Designing a minibinder for the apple allergen Mal d 1

The target, major allergen Mal d 1 from Malus domestica: GVYTFENEFTSEIPPSRLFKAFVLDADNLIPKIAPQAIKQAEILEGNGGPGTIKKITFGEGSQYGYVKHRIDSIDEASYSYSYTLIEGDALTDTIEKISYETKLVACGSGSTIKSISHYHTKGNIEIKEEHVKVGKEKAHGLFKLIESYLKDHPDAYN

The starting binder, 74 residues long: SDGMRILQFLKEFAADFKEDMRRSGGSEEDDRAGIRSVFTWIINLARYFARKTKDREAAQGFLDLADELQRMIQ

Predicted starting complex, target first:
């Protein structure tokens, strides 16, 4: 089946800075500031645009493992990014793929971050709410670490 | 300090997640597995930040948090 979840965050950081750090340069930034969460990200196919396949290797704190995702669309002008997790430990034997759509919207001097996820389970398997919640909270924690970095480095990603 | 701000965030994150797991109504075993996964992640981040921060109060706070969370998932 297909199970859809929505999520929304706010930040005091403008969407241009967030998009550059969180989307465009995340492969370099995140392993630098939080290697215990993500050890490395590497491009397996493509050049960083739509169709690119990345392998993300998690750090020791996130359990031994990896995921592969495919970039589906990326548009800096609209602050939109979508990708699909196509392989890795997060899919186990119950989830076929997970797609994500994210859009940043200016909100005052900061941003609202809107995300939609689609969990495609094998057959009639129902998604466990715990699995979704764990993933959302880890993503939120990582987002807050990037936000903290941007606050500490006001000249970065301007 | 920036270290103290991050420390406070990690403390609140752990507490909020534990409460969210309880409200979600999962089985006791599923809740424990989820808490162990996220708390392990936070523990390793806290130990990393303890080594990197120049703020000695924050460093001790990170270590104390890691120890507290470790005891909760043992």
């Amino acid at each position: 089946g297909v199970y859809t979840f929505e999520n929304e965050f706010t930040s005091e950081i403008p969407p241009s800075r967030l998009f550059k750090a969180f989307v465009l340069d995340a492969d370099n930034l995140i392993p630098k500031i939080a290697p215990q969460a993500i050890k490395q990200a590497e491009i397996l196919e493509g050049n960083g645009g739509p169709g690119t396949i990345k392998k993300i290797t998690f750090g020791e704190g996130s359990q031994y493992g990896y995921v592969k995702h495919r970039i589906d669309s990326i548009d800096e002008a609209s602050y939109s990014y979508s990708y699909t997790l196509i392989e890795g430990d997060a899919l186990t034997d119950t989830i076929e793929k997970i797609s994500y759509e994210t859009k940043l919207v200016a909100c005052g001097s900061g941003s609202t971050i809107k995300s939609i996820s689609h969990y495609h389970t094998k057959g009639n398997i129902e998604i466990k709410e715990e699995h979704v919640k764990v993933g959302k909270e880890k993503a939120h924690g990582l987002f807050k670490l990037i936000e903290s970095y941007l606050k500490d480095h006001p000249d970065a990603y301007n | 300090s920036d270290g103290m701000r991050i420390l406070q965030f990690l403390k609140e994150f752990a507490a909020d997640f534990k409460e969210d797991m309880r409200r979600s109504g999962g089985s006791e075993e599923d809740d424990r597995a989820g808490i162990r996964s996220v708390f392990t992640w936070i523990i390793n981040l806290a130990r990393y930040f303890a080594r990197k921060t120049k703020d000695r109060e924050a460093a001790q706070g990170f270590l104390d948090l890691a120890d507290e969370l470790q005891r909760m998932i043992q």

The site follows a target helix from Glu130 to Asp152 and takes in two neighbouring stretches, Lys32 to Ala37 and the loop from Glu60 to Tyr64. All structures and binding outcomes here are computed, and none is measured. Each trial changes the running best, initially the starting binder, which cannot be placed reliably on the target.

Trial 1. Phe17, in the binder's first helix, has no assignable contacts. Is the interaction with the target likely to be reinforced by Phe17Arg? Prediction: No, likely left as is. The binder's placement remains uncertain, so there are no contacts to interpret. Phe17 stays.

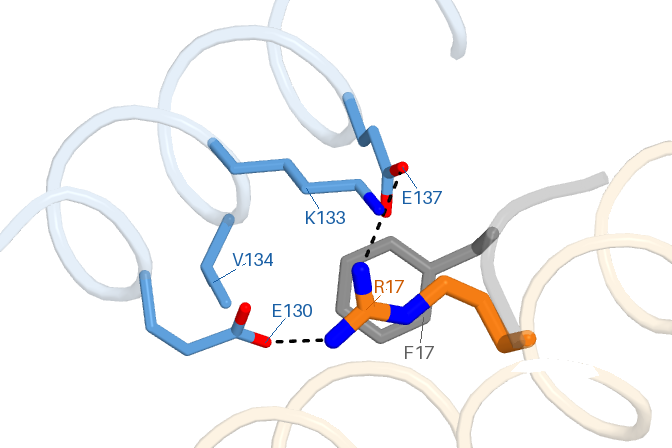
Phe17Arg, with the old side chain in gray, the new in orange, and target Glu130, Lys133, Val134 and Glu137 in blue. Throughout, dashed lines are the polar contacts of just the one model drawn; the text goes by what most predictions agree on, which may be fewer bonds.

Trial 2. Ala33, in the binder's second helix, likewise has no defined partner. Could you tell me whether Ala33Asn improves affinity? Prediction: No, computed affinity is steady. The added amide leaves the binder without a settled position, and the change is set aside.

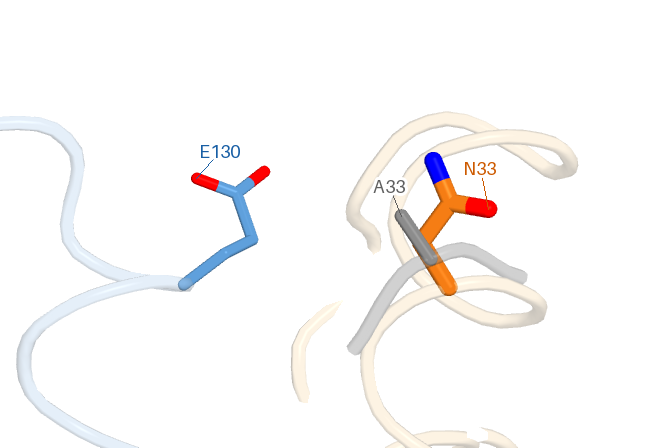
Ala33Asn, shown with target Glu130.

Trial 3. Ser37Glu lengthens another second-helix residue with no established contacts. If I drop it from the panel, do I miss a better binder? Prediction: Yes, keep it; it is predicted to bind slightly better. The binder now takes a definite position, with Glu37 lying against target Gln63, Val134 and Lys138, hydrogen-bonding to Tyr64 and forming a salt bridge with Lys138. A longer polar side chain probably spans a gap that serine cannot. This becomes the running best.

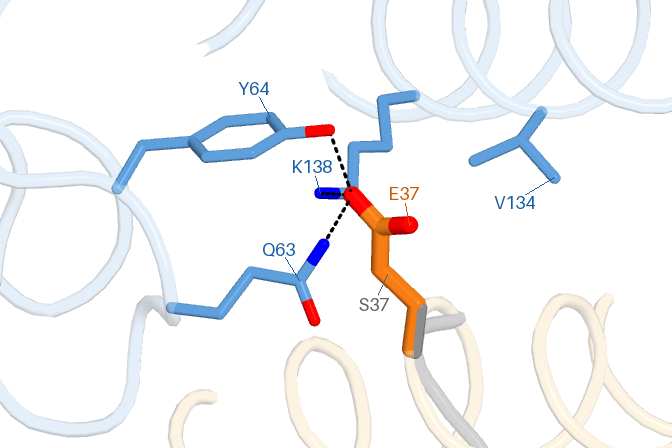
Ser37Glu, shown with target Gln63, Tyr64, Val134 and Lys138.

Trial 4. Phe49, further along the second helix, rests against target Leu145. Is Phe49Tyr likely to reinforce the interaction? Prediction: Yes, likely reinforced. The ring still meets Leu145, and the tyrosine adds a hydrogen bond to the backbone of target Ile33. Gaining that bond without sacrificing packing plausibly explains the improvement, and Tyr49 is carried forward.

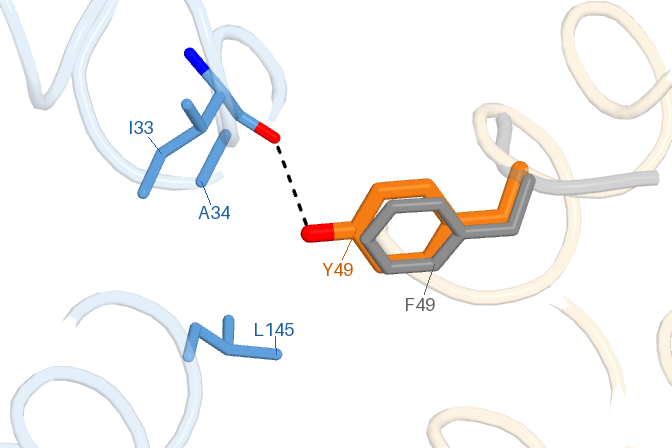
Phe49Tyr, shown with target Ile33, Ala34 and Leu145.

Trial 5. Binder Asp2, in the first helix, touches the similarly charged target Asp152. In the second, Gly34 grazes target Val134, and Asn44 grazes target Gln36, Glu60 and Gly61. Would you say that Asp2Ala, Gly34Ala and Asn44Ala together improve affinity? Prediction: Yes, computed affinity improves greatly. Ala2 removes the repulsion, binder Ala34 brushes target Glu130 and Val134, and Ala44 settles against target Gln36. Binder Arg5 also gains a hydrogen bond to target Ser148, and binder Phe13 meets target His140. Charge relief and alanine's preference for helices may both help, but no single change can be credited. All three are kept.

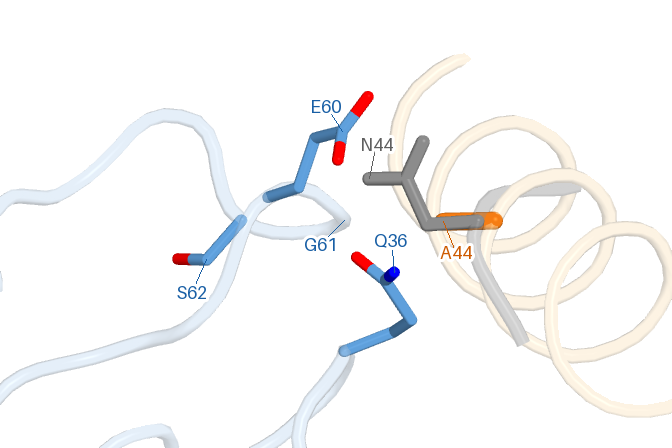
Asn44Ala, shown with target Gln36, Glu60, Gly61 and Ser62.

Trial 6. Phe9, in the first helix, covers target Gly141 and Lys144. Would dropping Phe9Ile mean missing a better binder? Prediction: Yes, keep it; modelled binding is slightly better. Ile9 retains only the Lys144 contact. Binder Arg5, Phe13 and Phe17 gain packing against target Ser148, Lys144 and Val134 respectively, while binder Leu45 loses target Leu145. The smaller side chain may let the first helix sit closer.

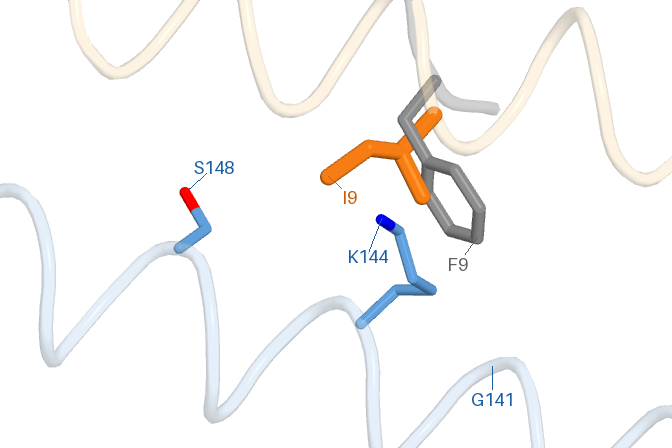
Phe9Ile, shown with target Gly141, Lys144 and Ser148.

Trial 7. One turn along, binder Phe13 contacts target His140, Gly141 and Lys144. Is the interaction likely to be strengthened by Phe13Leu? Prediction: Yes, likely strengthened a little. Leu13 keeps His140 and Gly141 and trades Lys144 for target Glu137. Binder Trp41 gains target Gly61, while binder Glu37 loses its packing against target Lys138. Leucine may fit this helix surface more easily than a rigid ring, and it joins the running best.

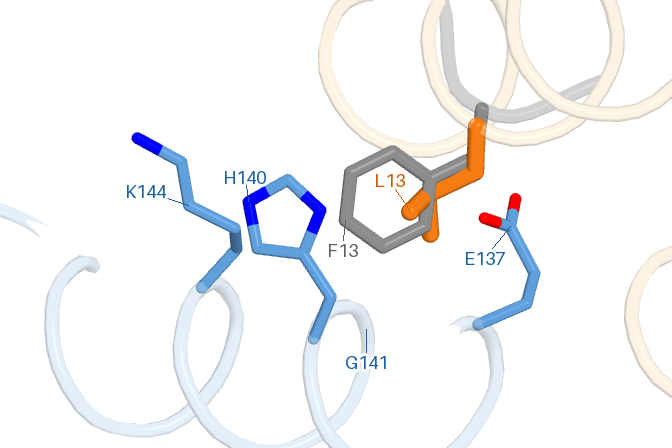
Phe13Leu, shown with target Glu137, His140, Gly141 and Lys144.

Trial 8. Leu45, in the second helix, sits against target Ala34. Can you tell me whether Leu45Met improves affinity? Prediction: No, expected affinity is steady. Methionine only skims target Gln36, Ala37 and Leu145, and binder Glu37 gains a hydrogen bond to target Gln63. These gains seem merely to offset the lost contact, so Leu45 stays.

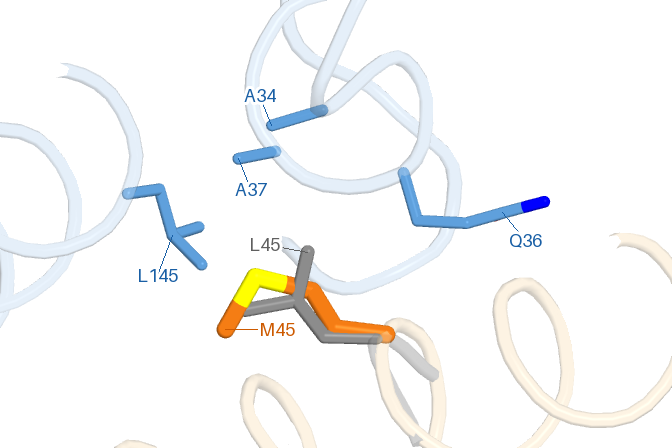
Leu45Met, shown with target Ala34, Gln36, Ala37 and Leu145.

Trial 9. Leu45Tyr puts a ring in place of that same leucine beside target Ala34. If I leave it out, do I miss a better binder? Prediction: No, drop it; predicted binding declines. Tyrosine contacts target Ala34, Gln36, Ala37 and Leu145, and binder Glu37 regains packing against target Lys138. Yet binder Arg5 loses its hydrogen bond to the target Ser148 backbone and its contact with Lys151, and binder Ile6 loses target Leu145. The extra bulk may lever the first helix away.

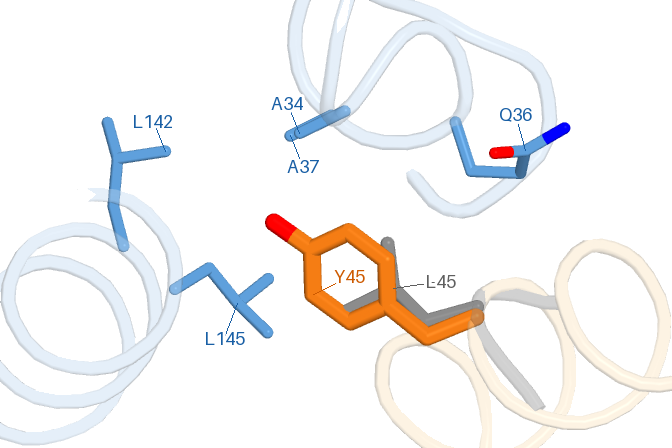
Leu45Tyr, shown with target Ala34, Gln36, Ala37, Leu142 and Leu145.

Trial 10. On the second helix, Asp31 lies near the like charge of target Glu130, Ala44 touches target Gln36, and Tyr49 engages target Ile33 and Leu145. Are Asp31Arg, Ala44Tyr and Tyr49Val together likely to reinforce the interaction? Prediction: No, likely left as is. Arg31 meets target Glu130, Tyr44 spreads over target Gln36, Glu60 and Gly61, and binder Ser24 hydrogen-bonds to target Glu129 and Glu130. However, Val49 holds no lasting contact, and binder Ile6 and Leu13 lose packing. Gains and losses appear to cancel, and none of the three is kept.

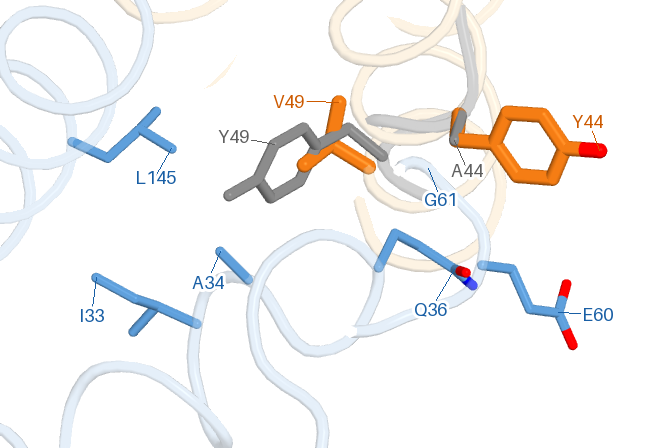
Ala44Tyr and Tyr49Val, shown with target Ile33, Ala34, Gln36, Glu60, Gly61 and Leu145.

Trial 11. Binder Arg5 hydrogen-bonds to target Ser148, touches Lys151 and forms a salt bridge with Asp152. On the second helix, Val38 meets target Val134 and Glu137, while Trp41 lies among target Ala37, Gly61, Lys138, Gly141 and Leu142. Could you say whether Arg5Phe, Val38Tyr and Trp41Gln together improve affinity? Prediction: No, computed affinity drops sharply. The binder can no longer be placed reliably. Losing arginine's polar bonds, losing tryptophan's broad surface or crowding at position 38 could each contribute, and this trial cannot separate them. The running best stands.

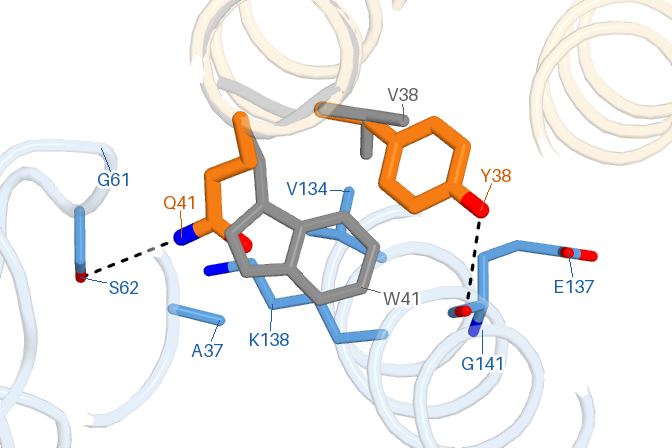
Trp41Gln and Val38Tyr, shown with target Ala37, Gly61, Ser62, Val134, Glu137, Lys138 and Gly141.

Trial 12. Binder Glu37 touches target Gln63 and Val134 and pairs with the charge of Lys138. Would omitting Glu37Asn cost us a better binder? Prediction: No, it is expected to bind about the same. Asparagine keeps Gln63 and hydrogen-bonds to Lys138, suggesting that the salt bridge is dispensable. Elsewhere, binder Ser24 and the Gly26 backbone hydrogen-bond to target Glu130, but binder Asp20 nears negatively charged target Glu137, and Leu13 loses target His140. Glu37 stays.

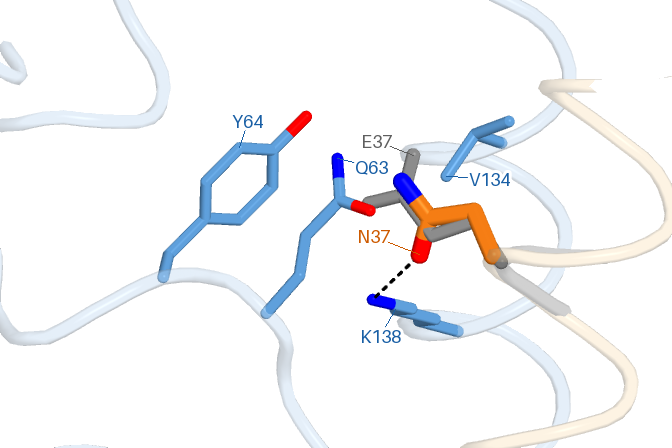
Glu37Asn, shown with target Gln63, Tyr64, Val134 and Lys138.

Trial 13. Binder Leu13 contacts target Glu137, His140 and Gly141; Glu37 engages target Gln63, Val134 and Lys138; and Val38 meets target Val134 and Glu137. Is the interaction likely to be reinforced by Leu13Glu, Glu37Asp and Val38Phe together? Prediction: No, likely unchanged. Glu13 hydrogen-bonds to target His140 but brings negative charge near Glu137, as binder Asp20 now does too. Asp37 keeps the salt bridge and hydrogen-bonds to target Gln63. Phe38 lies against target Glu137 and Lys138, while binder Trp41 loses target Gly61. Repulsion may offset the new bonds, and these changes are set aside.

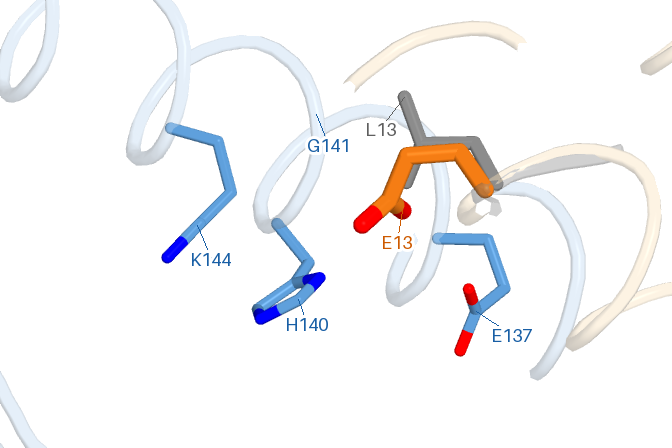
Leu13Glu, shown with target Glu137, His140, Gly141 and Lys144.

Trial 14. Tyr48, in the second helix, leans on target Pro35 and Gln36. If I drop Tyr48Ser, do I miss a better binder? Prediction: No, modelled binding is about the same. Serine keeps only Gln36, while binder Glu37 gains a hydrogen bond to target Gln63 and contact with Tyr64. Either the ring adds little or these gains compensate. Tyr48 stays.

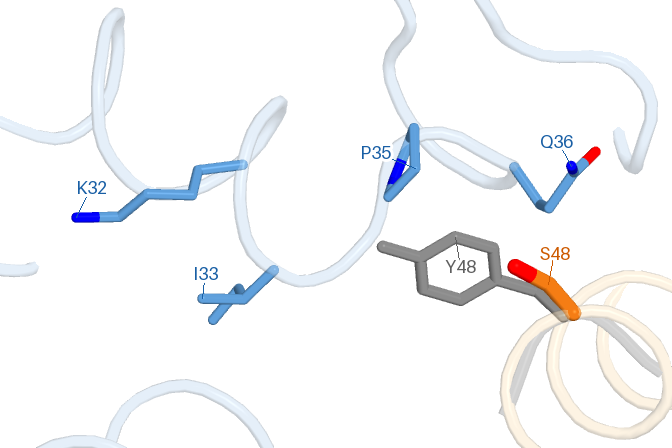
Tyr48Ser, shown with target Lys32, Ile33, Pro35 and Gln36.

The best design overall carries Asp2Ala, Phe9Ile, Phe13Leu, Gly34Ala, Ser37Glu, Asn44Ala and Phe49Tyr. It has a confidently modelled interface and is predicted to bind far better than the start.

Its sequence: SAGMRILQILKELAADFKEDMRRSGGSEEDDRAAIREVFTWIIALARYYARKTKDREAAQGFLDLADELQRMIQ

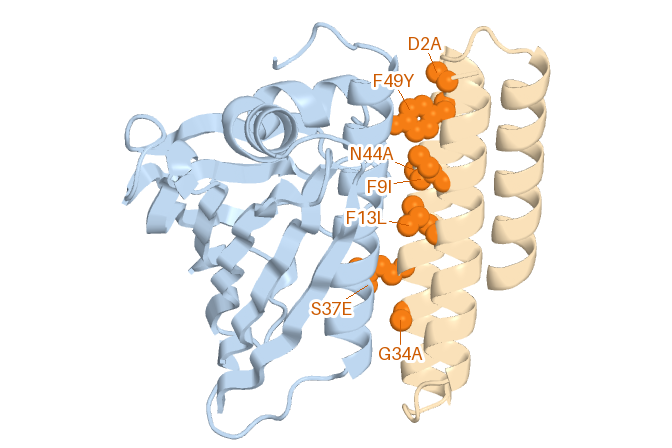
The final complex, with the target in pale blue, the binder in pale orange and side chains that differ from the start as orange spheres.

What, then, does Mal d 1 want from a binder? The predictions favor two helices presenting a largely hydrophobic face to the long target helix: aliphatic residues at binder positions 6, 9, 13 and 38, with rings at Phe17 and Trp41. At 9 and 13, isoleucine and leucine slightly outdo phenylalanine. Polar contacts border this face, with Arg5 reaching target Ser148 and Asp152, Tyr49 reaching the target Ile33 backbone, and glutamate or asparagine at 37 reaching target Lys138. Alanines at binder positions 2, 34 and 44 are favored as a group, 45 accepts leucine or methionine, and 48 tolerates serine. The predictions argue against tyrosine at 45, against replacing Arg5, Val38 and Trp41 together and, more tentatively, against an acidic side chain facing target Asp152.